The target was a TF-B3 domain-containing protein from Arachis.

Target sequence: MPSLANFRFFKFIIPNMDNQIRMPTALSNLVRETMSNPIEISTTNGQSWSISWGVEEEHPHRIVFTGGWRDFCKHYHLRISSMLLLSYHQPKFFYVAIHGTSFCEINYGR

Starting minibinder sequence: SELDEAENELHAAQAAGDPGNEREILRLVIKVLRYAIRHYTRVIRRYERRGSPEDRAEAKRLRNFIRFLRRLLRREEAQ

Predicted complex (target, then binder):
């Protein structure tokens, strides 16, 4: 059985992802009935964001981040080809590392 | 998108954690890299057709990124 302590995955940023981001089916299957809503997303430097989410009506019923996600993307100036490394920490919390084109983690600022 | 679906497939294989699925993981990594390169190539062409100085600068940045992705792809294919 996969561990829920650290479900880690990556996603490449593509156009229109600032509207919403779809979670992996594997994660969604494990947590859609227990994950907090809203969920907290923390960056490496400790900044925190409250993100609401929903579940897609169609199979495989993936979790999708919605409210607050666009503001997150704007704040860190996510651009095409940025990469996100996400780590789910049960039940309430994602850790996010944002990597730019060089695959170096960005400077989050204040 | 095709890239999202490929990423989702890779993540599912990784989450399963089956012993001996390393070859499947490699195949899926190669698939994700190929779809990423294809996607960003289309984006570059869109920026070049628009032609503003800002769009051309973004296209150049993405070309450098694709060069990096192609290097990774060649490394993975050699395994």
């Amino acid at each position: 059985m996969p561990s829920l302590a650290n479900f880690r995955f990556f996603k490449f940023i593509i156009p229109n992802m600032d509207n919403q981001i779809r979670m992996p089916t594997a994660l969604s299957n494990l947590v859609r009935e227990t994950m907090s809503n809203p969920i907290e997303i923390s960056t490496t430097n400790g900044q925190s964001w409250s993100i609401s989410w929903g579940v897609e009506e169609e199979h495989p019923h993936r979790i999708v981040f919605t409210g607050g996600w666009r503001d997150f993307c704007k704040h860190y100036h996510l651009r095409i080809s940025s990469m996100l490394l996400l780590s789910y920490h049960q039940p309430k919390f994602f850790y996010v590392a944002i990597h730019g084109t060089s695959f170096c983690e960005i400077n989050y600022g204040r | 998108s095709e890239l999202d679906e490929a990423e989702n497939e890779l993540h599912a294989a990784q989450a399963a954690g089956d012993p001996g699925n390393e070859r499947e993981i490699l195949r899926l990594v190669i698939k994700v890299l190929r779809y990423a390169i294809r996607h960003y190539t289309r984006v570059i062409r869109r920026y070049e057709r628009r032609g503003s100085p800002e769009d051309r600068a973004e296209a150049k940045r993405l070309r450098n990124f694709i060069r990096f992705l192609r290097r990774l792809l060649r490394r993975e294919e050699a395994q």

All structures and binding effects were predicted from modelled interfaces rather than measured.

L10I+F65W likely worsened binding. Binder Leu10 had rested on target Phe10, and binder Phe65 on target Phe12, Ser81, Thr101 and Phe103. The variant could not be placed reliably, so the starting design remained the running best.

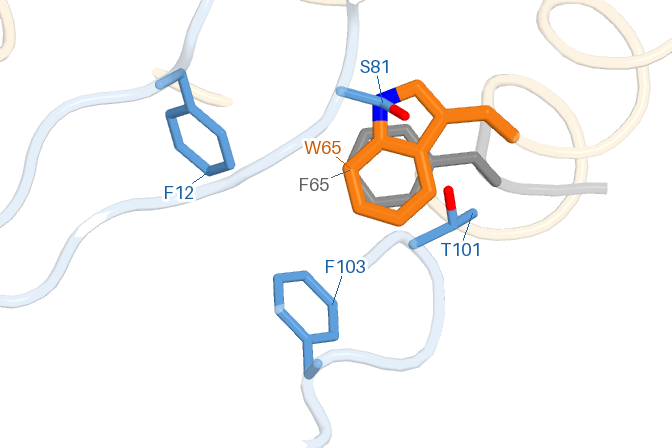
F65W near target Phe12, Ser81, Thr101 and Phe103, with the old side chain gray, the new one orange and target residues blue. Each close-up shows one of several predicted models, with close polar atoms joined by dashes; the text follows the consensus of the predictions, so the two can differ.

The modelled interface after N8D+Y40F was plausibly more stable. Binder Asp8 retained the hydrogen bonds to target Thr25 and added a salt bridge with target Arg62. Binder Phe40 still lay against target Phe12, Ile80 and Ser81, but lacked the hydrogen bond to the Ile13 backbone. The new charge pair may have outweighed that loss. Both changes were carried forward.

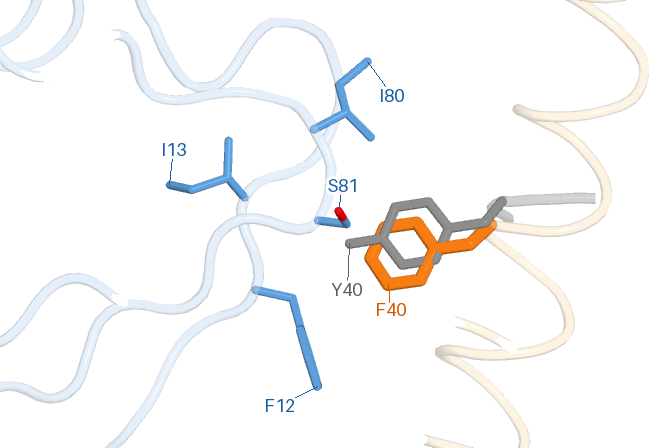
Y40F near target Phe12, Ile13, Ile80 and Ser81.

With D8R+F68I, predicted binding suffered greatly, and no dependable arrangement emerged. Binder Arg8 would bring positive charge toward target Arg62, while binder Ile68 removed the ring that had met target Phe103.

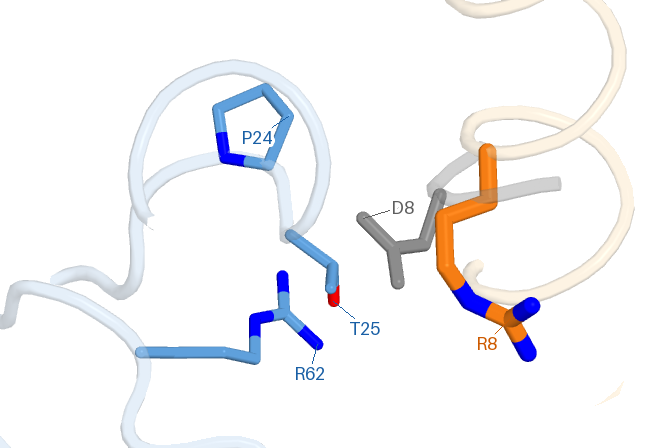
D8R near target Pro24, Thr25 and Arg62.

Introducing H11M+H39S left predicted binding essentially unchanged, and the pair was not kept. Binder Met11 still covered target Phe9 and Pro24 but lost the hydrogen bond to the Phe10 backbone. The smaller binder Ser39 touched target Ile14 but no longer Pro15.

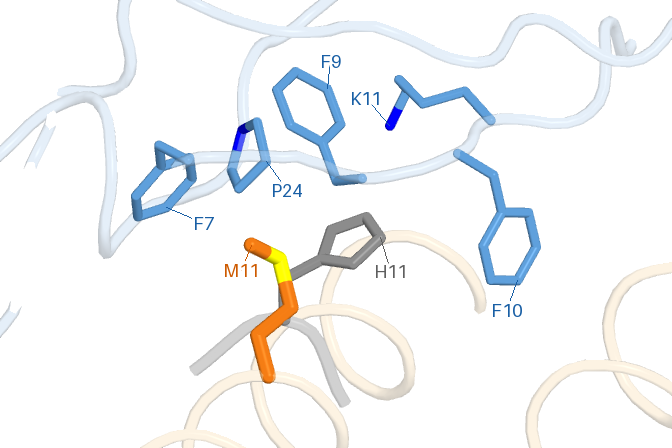
H11M near target Phe9, Phe10 and Pro24.

Predicted binding strength for D8Y+F68M was far below that of the running best, with the binder's position uncertain. Binder Tyr8 could not replace aspartate's charge pairing with target Arg62, and binder Met68 offered target Phe103 no aromatic partner.

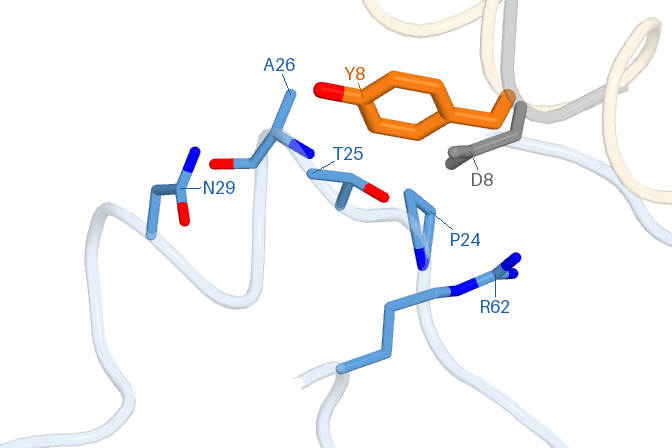
D8Y, laid onto the earlier design's pose, near target Thr25 and Arg62.

D8W+H11F likely made binding much worse and gave no trustworthy complex. Binder Trp8 put a bulky ring at the polar site formed by target Thr25 and Arg62. Binder Phe11 lacked the ring nitrogens that let histidine hydrogen-bond to the target Phe10 backbone.

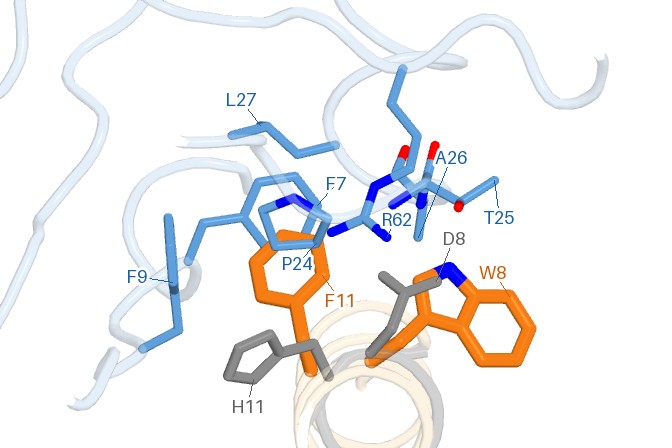
D8W+H11F near target Phe9, Pro24, Thr25 and Arg62.

After A15G+F65A, the modelled interface was plausibly as stable as before, and the running best stood. Binder Gly15 lost contact with target Phe7, and binder Ala65 retained only target Phe103. Binder Leu69 now reached target Phe12 and Phe103, perhaps compensating. A ring at binder position 65 appeared dispensable.

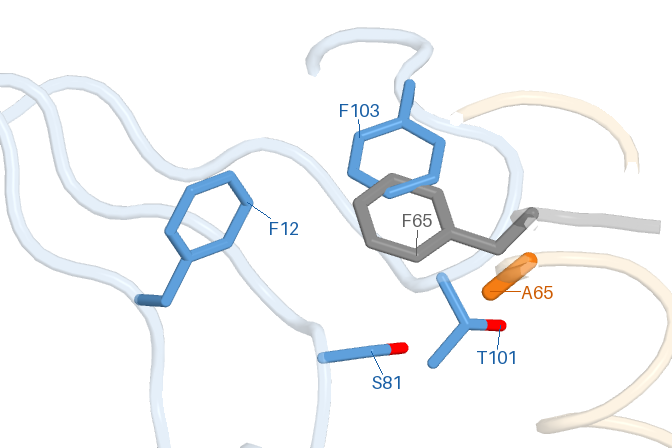
F65A near target Phe12, Ser81 and Phe103.

For F40T+R61K, predicted binding fell sharply, and the complex was poorly defined. Binder Thr40 was probably too short to replace the ring against target Phe12, Ile80 and Ser81. Binder Lys61 preserved the positive charge that had lain near target Arg79.

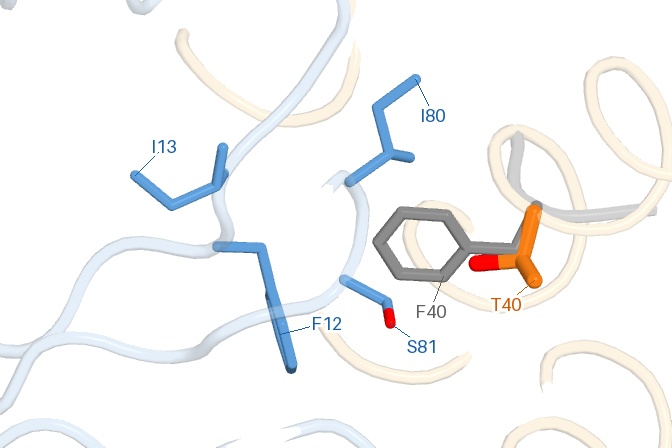
F40T, laid onto the earlier design's pose, near target Phe12, Ile80 and Ser81.

When L3S+F68H was introduced, predicted binding was greatly weakened, with no reliable placement. Binder Leu3 and Phe68 had contacted target Phe12 and Phe103, respectively, and more polar replacements presumably suited these aromatic surfaces poorly.

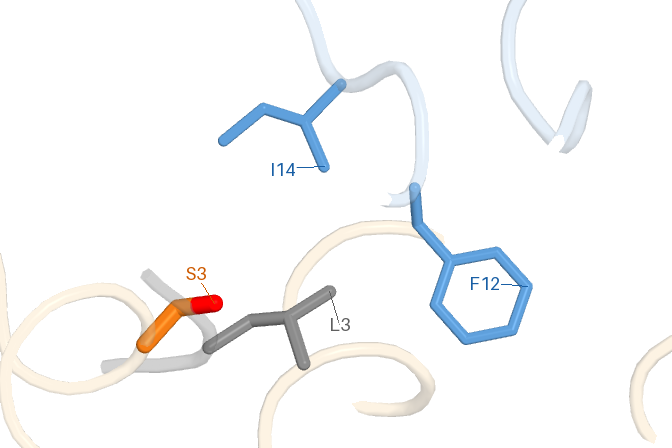
L3S near target Phe12 and Ile14.

Computed binding for A36E seemed far weaker than for the running best. Binder Ala36, on the second helix, had sat against target Phe12. No convincing complex formed, suggesting that this single change forced too much bulk or charge against the ring.

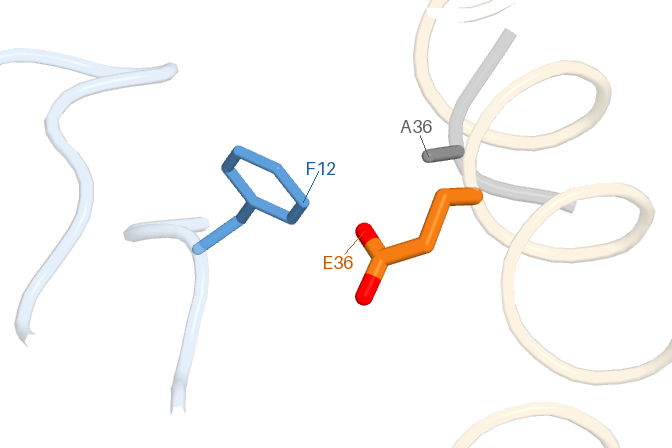
A36E near target Phe12.

A36R+L69I likely gave much worse binding, again without a dependable model. Binder Leu69 had no consistent target contact in the running best, so suspicion fell on binder Arg36. Like glutamate, it was probably too long or too polar to face target Phe12.

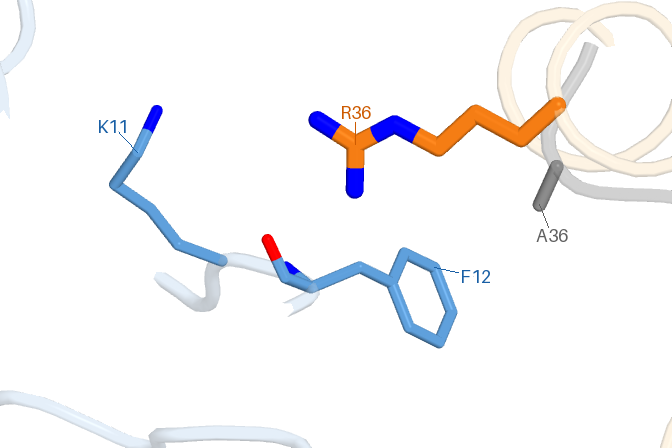
A36R, laid onto the earlier design's pose, near target Lys11 and Phe12.

The modelled interface after A15M+V43M was plausibly less stable. Binder Met15 kept target Phe7 and also reached Ala26, while binder Met43 traded target Ile80 for Pro15. These contacts did not explain the decline.

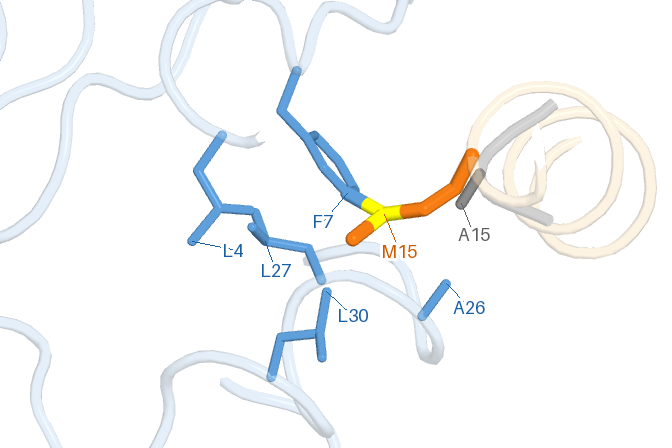
A15M near target Phe7 and Ala26.

With H39F+F65Q, predicted binding improved. Binder Phe39 offered a more hydrophobic ring to target Ile14 and Pro15. Binder Gln65 left target Phe12 but hydrogen-bonded to Ser81 and the Gly100 and Ser102 backbones, probably suiting this partly polar patch. Binder Val32 and Leu69 regained target Phe12, and binder Arg61 bonded to the target Ile80 backbone. Neither change was isolated, and both were carried forward.

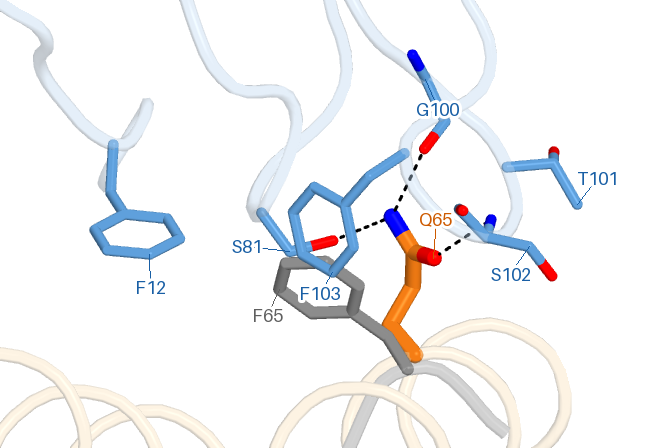
F65Q near target Ser81, Gly100, Ser102 and Phe103.

Introducing L3Y+R61I weakened predicted binding. Binder Tyr3 shifted from target Phe12 to Ile14. Binder Ile61 touched only target Thr101, giving up arginine's hydrogen bonds to Ser81 and the Ile80 backbone. Those bonds may have mattered more than relieving repulsion from target Arg79, although binder Asp4 also lost its salt bridges to target Lys11 and Arg62.

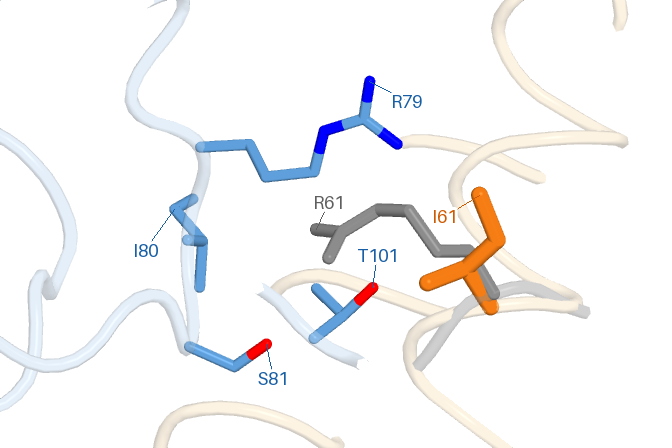
R61I near target Arg79, Ile80, Ser81 and Thr101.

Predicted binding strength for D4E was higher than for the running best, and the change was kept. Binder Asp4 had formed salt bridges with target Lys11, Arg22 and Arg62, whereas the longer Glu4 lay against target Ile14. Exposed salt bridges can contribute little, but the contacts alone did not account for the gain.

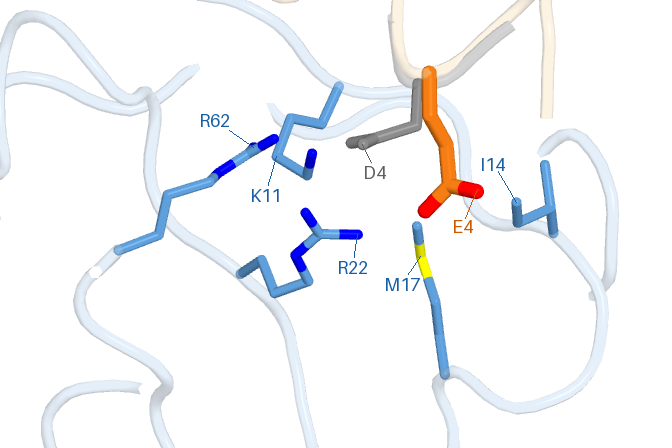
D4E near target Lys11, Ile14, Arg22 and Arg62.

E7L+D8E likely made no difference to binding and was not kept. Binder Glu8 preserved the bonds to target Thr25 and Arg62. Binder Leu7 gave up a salt bridge with target Lys11 and a hydrogen bond to the Phe12 backbone, perhaps offset by new packing against target Phe10.

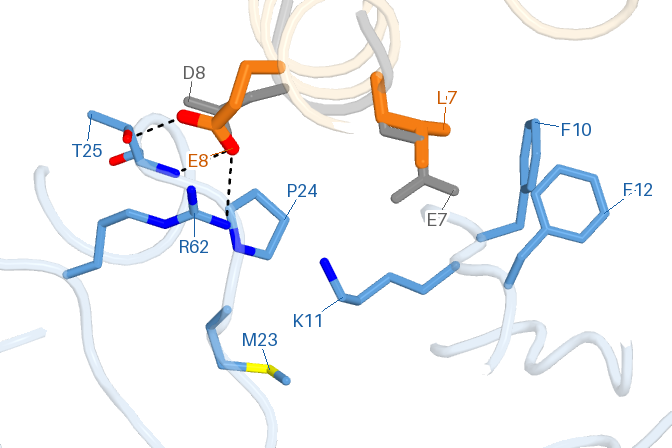
E7L+D8E near target Phe10, Lys11, Thr25 and Arg62.

After E7Y+H11E, the modelled interface was plausibly far less stable. Binder Tyr7 lay along target Phe10 and Lys11 and kept the Phe12 backbone bond. Binder Glu11 took over the salt bridge to target Lys11 but lost Phe9 and the Phe10 backbone bond. Since methionine had been tolerated there, charge beside this nonpolar patch was a possible cause. Binder Asp8 and Gln65 also lost bonds to the target backbone.

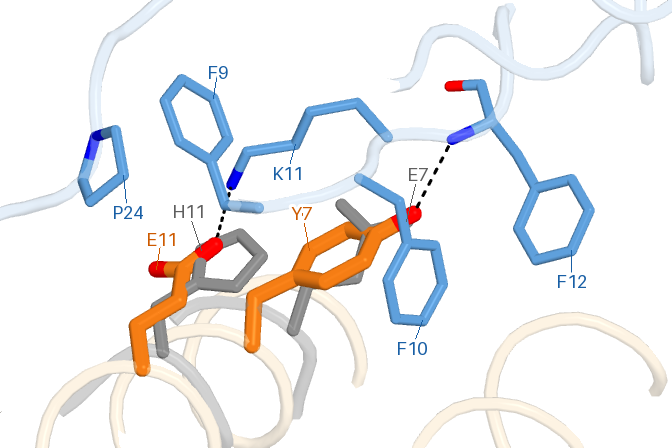
E7Y+H11E near target Phe9, Phe10, Lys11 and Pro24.

With R61L+Q65W, predicted binding suffered heavily. Binder Leu61 only grazed target Thr101, while binder Trp65 contacted target Phe12, Ser81, Thr101 and Phe103. The hydrogen bonds from both positions disappeared, and binder Ala36 and Phe40 lost target Phe12, suggesting that the large ring crowded its neighbours.

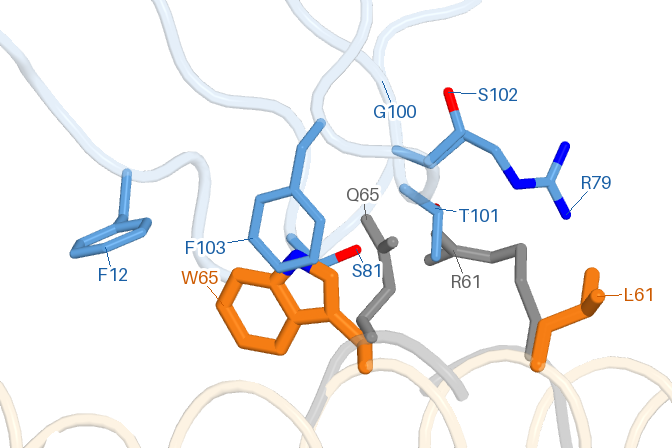
R61L+Q65W near target Phe12, Ser81, Thr101 and Phe103.

The best design overall combined D4E+N8D+H39F+Y40F+F65Q. It had a confidently modelled interface and was predicted to bind far better than the starting design.

Final sequence: SELEEAEDELHAAQAAGDPGNEREILRLVIKVLRYAIRFFTRVIRRYERRGSPEDRAEAKRLRNQIRFLRRLLRREEAQ

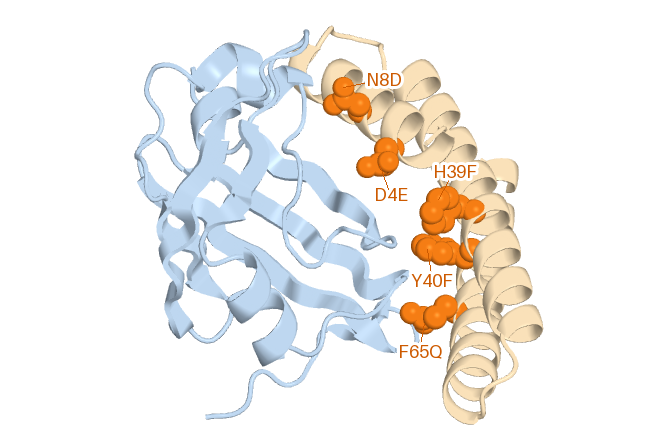
The final complex, with the target pale blue, the binder pale orange and side chains differing from the start as orange spheres.

The predictions favored nonpolar cover for target Phe12, supplied by binder Leu3, Ala36, Phe40 and Leu69, along with binder Phe39 against target Ile14 and Pro15 and binder Phe68 against target Phe103. On the binder's first helix, they favored Glu4 beside target Ile14, an acid at position 8 for target Thr25 and Arg62, and histidine or methionine at position 11 over target Phe9 and Pro24. On its third helix, they favored Arg61 and Gln65, hydrogen-bonding to target Ser81 and the nearby backbone.

The clearest thing to avoid was a long, charged side chain at binder position 36. Variants with aromatic or basic residues at binder position 8, threonine at 40, tryptophan at 65, or replacements for Leu3, Arg61 or Phe68 also fared worse in the predictions, although each carried a second change that could share the blame.